# Fitting an antibody to a helix and a strand edge

This site on a Gammaproteobacteria DUF4019 domain-containing protein poses a mixed chemical problem: greasy side chains, exposed backbone and charges of both signs lie close together. A binder has to cover the nonpolar surface without stranding polar groups away from water.

Target: MSVKCLKSGFAHICLFAAMFMLLACEKTLEVDPNEVAGSFYTHLKNKDFEAASQMLSEGILGTASRQRWIDFMANVQTDLGGLKNIRIRNVETNTVRAGRMFTFDVSGQYENGNSAETLTLFQSLSASDLEIVSYVVKANGLKAVVPY

Starting antibody Fv: VH: DVQLQESGPSLVKPSQTLSLTCSVTGDYNFNDWYSWIRKFPGNRLEYMGFVFGGFYYYYNPSLKSRISITRDTSKNQYYLDLNSVTTEDTATYYCANLRNVYWGQGTLVTVSA VL: DIVLTQSPATLSVTPGNSVSLSCRASQSVGERLHWYQQKSHESPRLLIKYGTEIASGIPSRFSGSGSGTDFTLSINSVETEDFGMYFCQQFFSSPDTFGGGTKLEIK

The two are predicted to dock like this:
């Protein structure tokens, strides 16, 4: 009988006692990149910039603080008005040595303008989760500057 | 259980807009994914696009600017509009929730002069 | 677009025998591949998720294996209700694409 737990490296834990036999460990399903991207944009549409910021990777937060990213996301909608629609124009998938990259090119429609946006997700070889490693917004009338 | 039902005209003339409705019952996951897929004569399936949350959507580039997928949350309905149809758009059209893998029964649309 | 090539196009089998159906992708899709059954006049029915996981309510005679570019659907001891079309679908790269199908028919 093969038992797999969430997060790699816990096989030895699954060999313990009847207590672990009662914990059903299910095969971890790969996270859909559109689920992560869709959730991020849902937070932006709802102006829940704190929740959107919680999806940012450690790497992207190494370039600027979480608060600066929150301010940036809020200022995009100050400059362009509230977010109305997101159209995915292209999703490029690349396998690199460290994992997989998913690059979303999207068009954003805002109350007072349109944007071209790029959202990049990364899944390391050792992780089941996707995390945001890049978020770039370009639009006429945008005063907000990507934090760096 | 979630049930999906496609409805709309079975015959559409070339150059017109094909408009279909997907009615969803039993779905209490408000912000879920809804897709349109079509099956051509000869059994080739084509993924047309999706909408999530009524505002986040993807369209297959093969359909270019001809496609629109929208939602009416008050009726729990999803809509497909395909502009400027030709006889090559004759197919069985399905709406689906591919996340939880529910498919409608499909509706045949014939495009004929 | 990622091309999925299913083989054979038609597979004739006597009930009780076992079969294997192939789906090959033009590039790696990881484990992001589903298998469907579609009988005449019915909507597609999910059989196998993520290449290997049997879907809820599917008889244990169905199984899936493979990852990356090569996937196999196996039916152990085919029953008369199993005849119909079988499709694979990749959802690794947009747009999603489907294989051309394998028709399973009675010998």

All structures and outcomes here are computed, not measured. Numbering is sequential along each chain, and residues without a chain name belong to the target. Each candidate is compared with the parent, the best design so far.

## Heavy-chain W33L, Y56L; light-chain R32D

Heavy-chain W33 touches N34 and E35, heavy-chain Y56 spans helix and strand, and light-chain R32 pairs with E30. Do leucines and a reversed charge help?

Prediction: The candidate ranks far worse. With no reliable pose, no single substitution can be blamed.

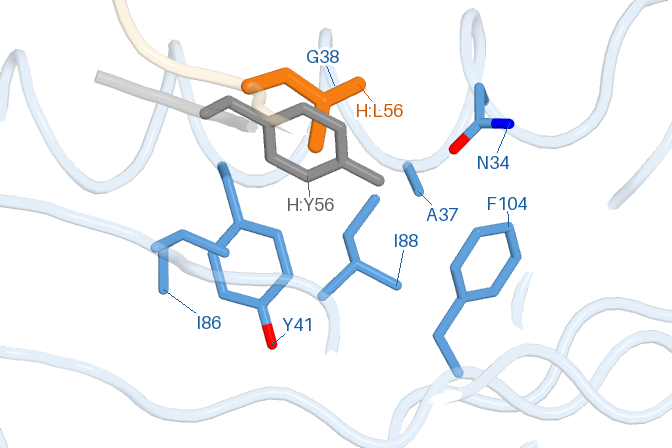
Heavy-chain Y56L overlaid on the parent's pose near N34, Y41 and I88, with the old side chain gray, the new orange and the target blue. Dashes in these pictures mark polar contacts in a single prediction; the text counts only contacts that most of the models share.

## Heavy-chain W33Y, F52N, Y59D

The old aromatics cover N34 and E35, G38, and R87, respectively. Can more polar residues serve?

Prediction: Predicted binding is greatly reduced, and placement is uncertain, perhaps through lost packing.

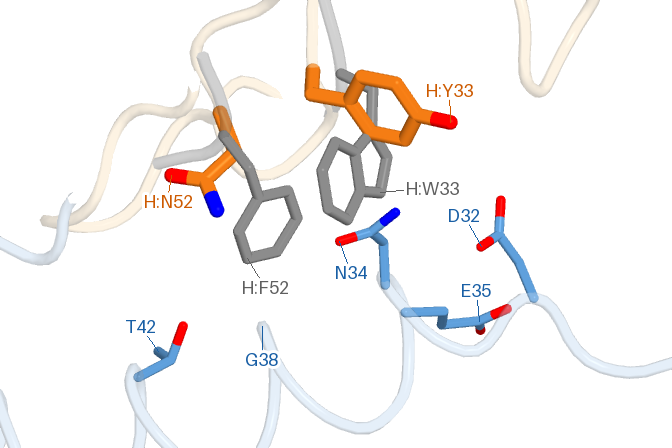
Heavy-chain W33Y and F52N overlaid near N34, E35 and G38.

## Heavy-chain R99K; light-chain R32Y, Y50W

The arginines form salt bridges with E35 and E30, respectively, while light-chain Y50 grazes E30. What does replacing them do?

Prediction: It scores below the parent, in a different pose. Heavy-chain K99 brushes N34, light-chain Y32 meets R89 and hydrogen-bonds to D105, and light-chain W50 touches N90. The lost bridges may have helped orient this parent.

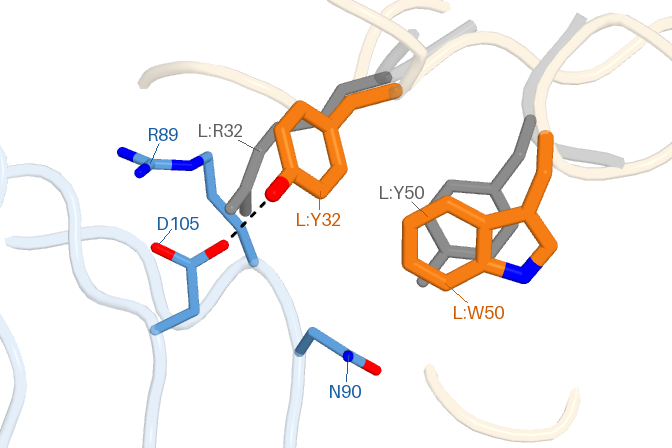
Light-chain R32Y and Y50W near R89, N90 and D105, with the parent overlaid on the new pose.

## Heavy-chain F50M, Y57H; light-chain Y50N

Heavy-chain F50 rests against N34 and I88, heavy-chain Y57 follows the strand edge, and light-chain Y50 skims E30. Are these rings replaceable?

Prediction: Binding is far less likely, by the model. No clear pose emerges, possibly because packing around I88 suffers.

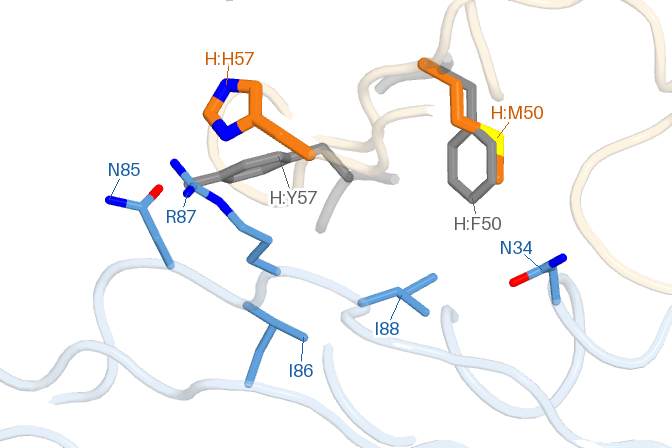
Heavy-chain F50M and Y57H overlaid near N34, R87 and I88.

## Heavy-chain Y56G, Y59H; light-chain E53N

Heavy-chain Y56 reaches A37, G38 and I88, heavy-chain Y59 leans on R87, and light-chain E53 has no steady partner. What if all three shrink?

Prediction: The candidate ranks far worse, without a dependable pose. Glycine probably leaves a hole between helix and strand.

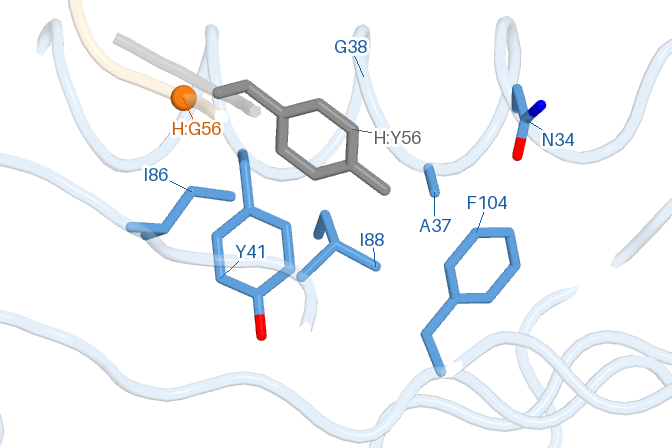
Heavy-chain Y56G beside A37, G38, I86 and I88.

## Heavy-chain F52T, R99N; light-chain S94Y

These positions contact G38, E35 and V91, respectively. Does shifting bulk to the light chain pay?

Prediction: It scores far below the parent and docks uncertainly. Lost contacts or crowding by tyrosine could be responsible.

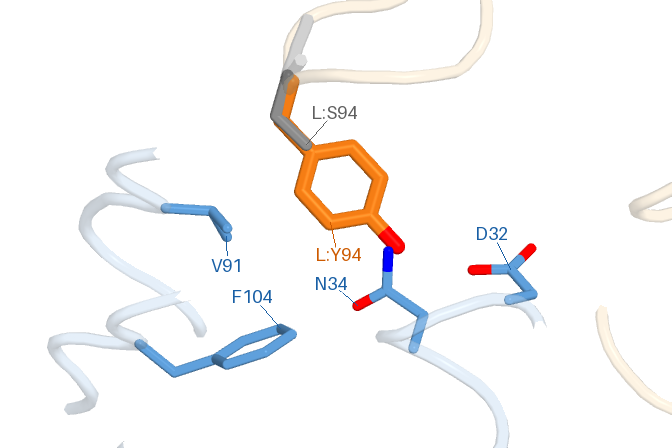
Light-chain S94Y overlaid near N34 and V91.

## Heavy-chain F50A, Y56V; light-chain G30I

Both heavy-chain rings touch I88, while light-chain G30 hardly reaches R100. Will aliphatic residues do?

Prediction: Modelled binding falls sharply, with no settled pose. Alanine and valine may be too short to cover I88.

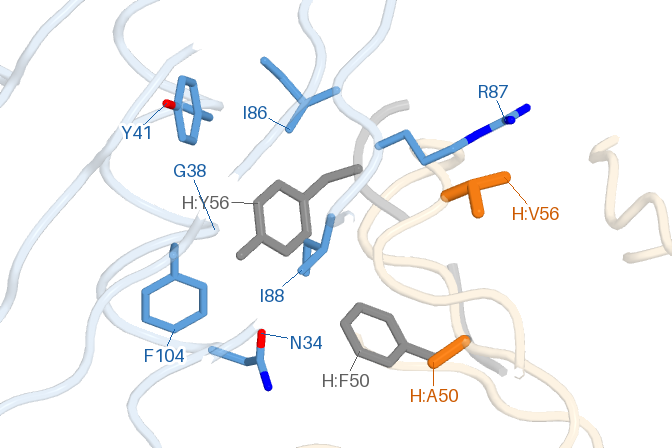
Heavy-chain F50A and Y56V overlaid near N34, G38 and I88.

## Heavy-chain F55I, Y58T, R99Y

Heavy-chain F55 lies against Y41, T42 and K45, heavy-chain Y58 touches I88, and heavy-chain R99 pairs with E35. How do the replacements fare?

Prediction: They rank far worse. The model offers no trustworthy contacts to explain why.

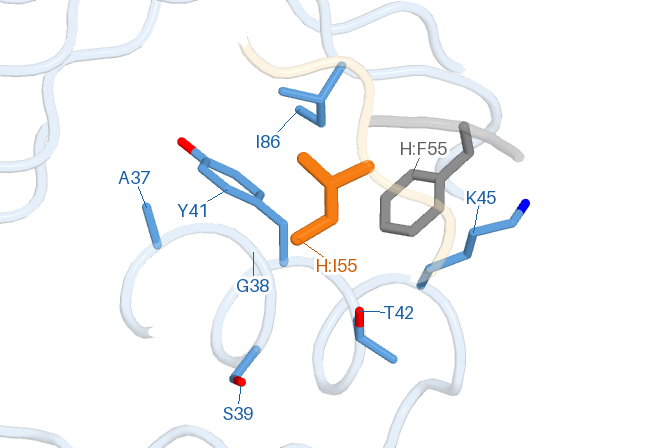
Heavy-chain F55I overlaid near Y41, T42 and K45.

## Heavy-chain W33R, Y59I; light-chain F92M

The outgoing rings meet N34 and E35, R87, and T93 and R100, respectively. Can nonaromatic side chains stand in?

Prediction: This candidate is predicted to bind much worse and lacks a convincing pose. Removing several broad packing surfaces together may cost too much.

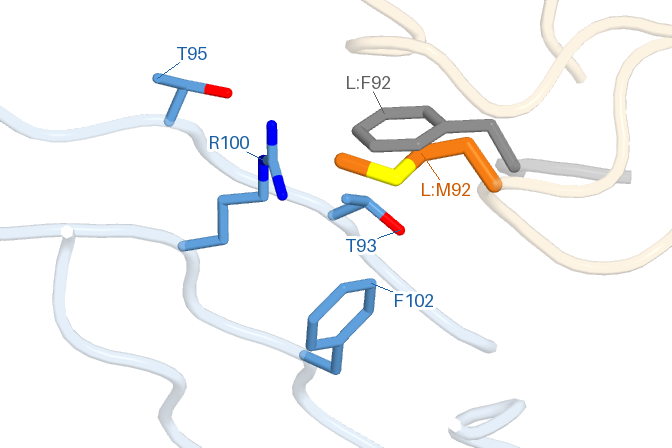
Light-chain F92M beside T93 and R100.

## Heavy-chain F30T, F55V; light-chain S94M

Heavy-chain F30 has no lasting contact, heavy-chain F55 covers Y41, T42 and K45, and light-chain S94 touches V91. What comes of trimming the first two and lengthening the third?

Prediction: Predicted binding is improved, and this becomes the parent. Heavy-chain V55 keeps those helix contacts and a backbone hydrogen bond to I86, and adds L83. Light-chain M94 now also reaches N34 and I88, plausibly filling space that serine leaves empty, though its contribution is not isolated.

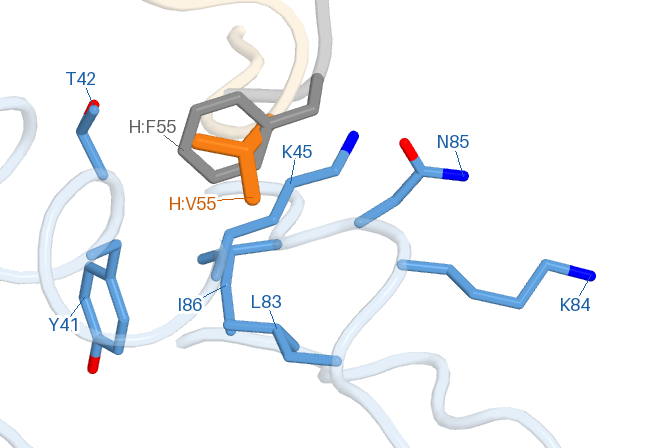
Heavy-chain F55V beside Y41, K45, L83 and I86.

## Heavy-chain F52Y, Y56L, Y57E

In CDR-H2, heavy-chain F52 covers E35 and G38, heavy-chain Y56 hydrogen-bonds to N34, and heavy-chain Y57 rests on N85. Does redistributing polarity help?

Prediction: The candidate ranks better and is carried forward. Heavy-chain Y52 hydrogen-bonds to S39, while heavy-chain L56 gives up N34 but still covers A37, G38, I86 and I88. Heavy-chain E57 forms a salt bridge with R87 and retains its backbone bonds to I86 and I88. The likely gain is new polar pairing around a preserved nonpolar core.

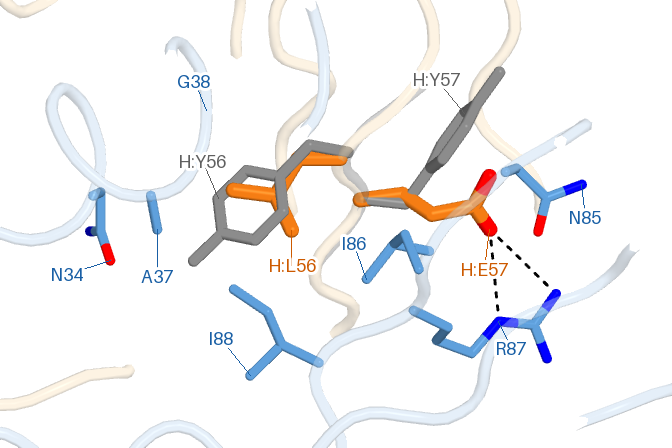
Heavy-chain Y56L and Y57E beside A37, I86, R87 and I88.

## Heavy-chain W33L; light-chain G30L, E31R

Heavy-chain W33 now touches D32 and N34, light-chain G30 has no stable contact, and light-chain E31 sits near the similarly charged E30. What happens with two leucines and an arginine?

Prediction: It scores above the parent and replaces it. Heavy-chain L33 contacts N34 and E35, light-chain L30 brushes R100, and light-chain R31 pairs with E26. Trading repulsion for attraction may contribute.

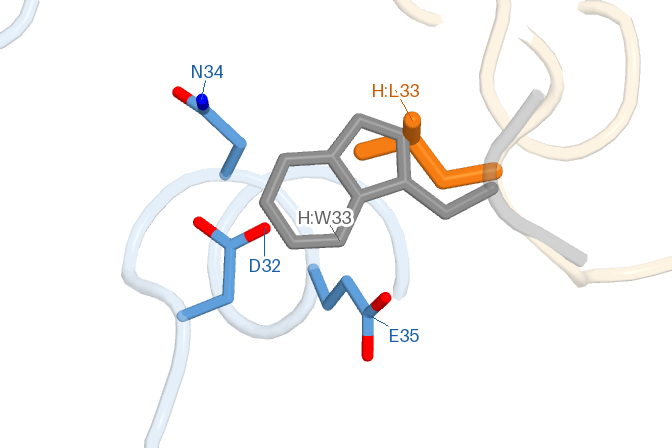
Heavy-chain W33L beside D32, N34 and E35.

## Heavy-chain L56M; light-chain Y50M, E53N

Heavy-chain L56 sits between helix and strand, light-chain Y50 hydrogen-bonds to the L29 backbone, and light-chain E53 lacks a regular partner. Do these substitutions matter?

Prediction: Predicted binding is about unchanged, so the parent stays. Heavy-chain M56 keeps most of leucine's contacts, suggesting that either nonpolar shape fits. Light-chain M50 touches E30, and light-chain N53 grazes E26.

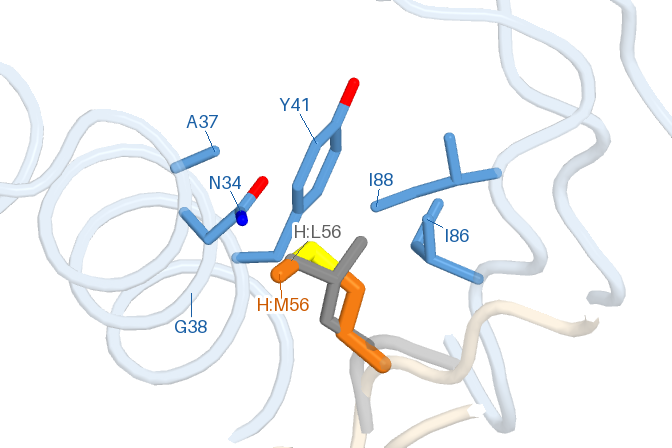
Heavy-chain L56M beside A37, G38, I86 and I88.

## Heavy-chain G54D; light-chain R32D, E53T

Heavy-chain G54 bonds through its backbone to K45, light-chain R32 now rests on L29, and light-chain E53 remains unengaged. Do aspartates suit these surroundings?

Prediction: The candidate is more likely to bind, by the model, and becomes the parent. Salt bridges join heavy-chain D54 to K45, light-chain D32 to R100, and light-chain K49 to E30, while light-chain T53 stays free. Better charge matching is the probable reason. All the first candidate's substitutions are now present, so their effect appears to depend on context.

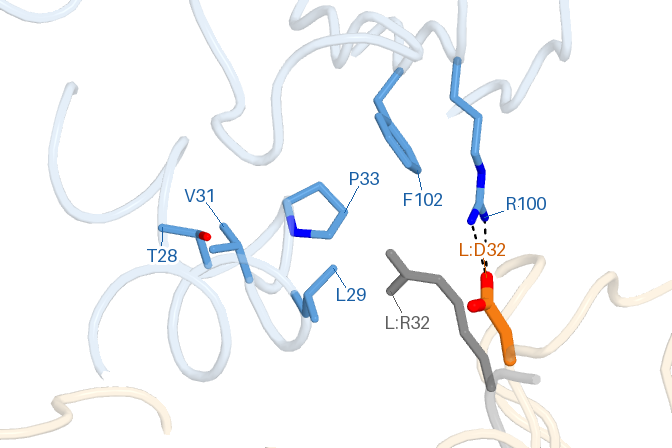
Light-chain R32D beside L29, P33 and R100.

## Heavy-chain L33S, L98F; light-chain Y50K

Heavy-chain L33 covers N34 and E35, heavy-chain L98 makes no consistent contact, and light-chain Y50 lies against E30. Is this exchange worthwhile?

Prediction: It ranks about level, and the parent is kept. Light-chain K50 forms a salt bridge with E30 and heavy-chain F98 reaches D32, but heavy-chain S33 only skims E35. Gains and losses may cancel.

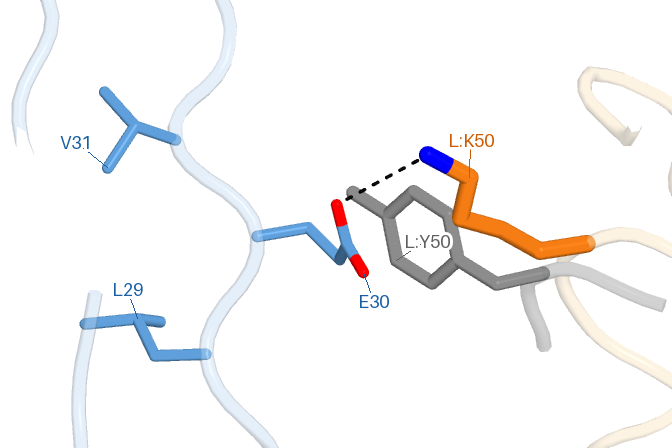
Light-chain Y50K beside L29, E30 and V31.

## Heavy-chain L33I, F50Y; light-chain Y50H

Heavy-chain L33 touches N34 and E35, heavy-chain F50 meets N34 and I88, and light-chain Y50 contacts E30. Are similar shapes interchangeable?

Prediction: The candidate scores far below the parent, with no secure pose. One possibility is that the added hydroxyl fits poorly beside I88.

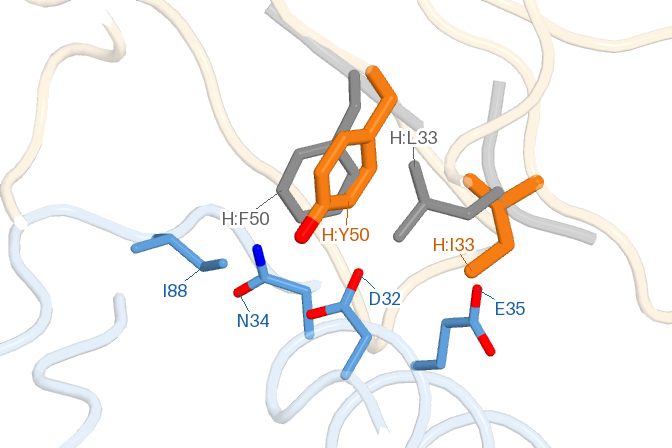
Heavy-chain L33I and F50Y overlaid near N34, E35 and I88.

## Heavy-chain V55H, L56I; light-chain L30G

Heavy-chain V55 contacts Y41, T42 and K45, heavy-chain L56 spans helix and strand, and light-chain L30 now leans on R100. What does reshaping them bring?

Prediction: It is predicted to bind far worse and cannot be placed reliably. Like valine at heavy-chain 56, isoleucine branches close to the backbone and may fit badly, though neither is tested alone.

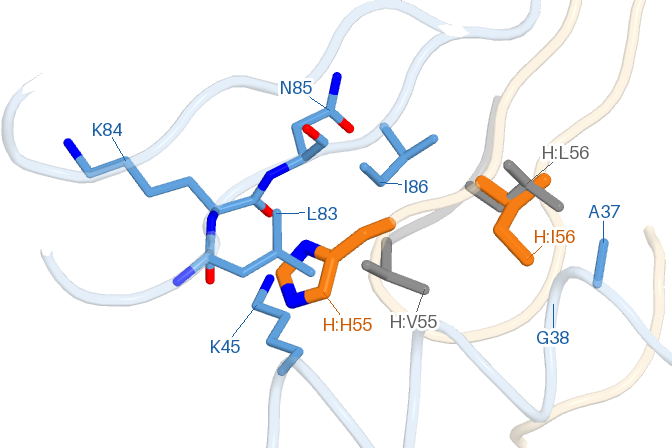
Heavy-chain V55H and L56I overlaid near G38, K45 and I86.

## What this target wants

The best design ranks far above the start. It carries heavy-chain F30T, W33L, F52Y, G54D, F55V, Y56L and Y57E, with light-chain G30L, E31R, R32D, E53T and S94M.

Final design: VH: DVQLQESGPSLVKPSQTLSLTCSVTGDYNTNDLYSWIRKFPGNRLEYMGFVYGDVLEYYNPSLKSRISITRDTSKNQYYLDLNSVTTEDTATYYCANLRNVYWGQGTLVTVSA VL: DIVLTQSPATLSVTPGNSVSLSCRASQSVLRDLHWYQQKSHESPRLLIKYGTTIASGIPSRFSGSGSGTDFTLSINSVETEDFGMYFCQQFFSMPDTFGGGTKLEIK

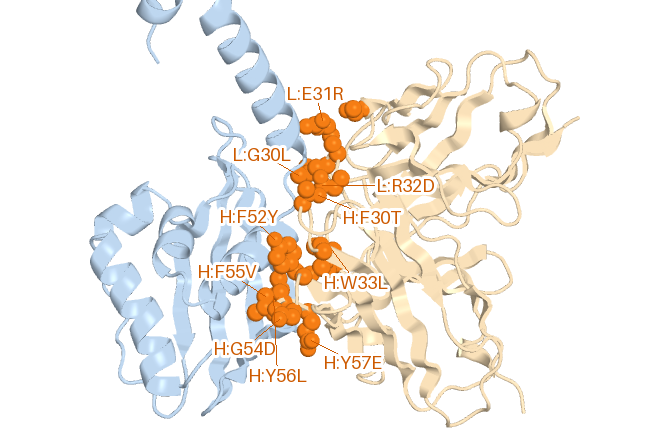
The final complex, with the target pale blue, the binder pale orange and substituted side chains as orange spheres.

The predictions favor a CDR-H2 whose backbone, at heavy-chain 55 and 57, pairs with I86 and I88. Around it they favor nonpolar packing: phenylalanine at heavy-chain 50, valine at heavy-chain 55, leucine or methionine at heavy-chain 56, and methionine at light-chain 94. Heavy-chain L33 and Y52 cover the helix. At the rim, the favored design places acids at heavy-chain 54 and 57 and light-chain 32, facing K45, R87 and R100.

Because substitutions come in groups, individual preferences remain inferences. Still, the predictions argue against glycine or beta-branched residues at heavy-chain 56, and every candidate that replaces heavy-chain F50, Y59 or R99 ranks worse.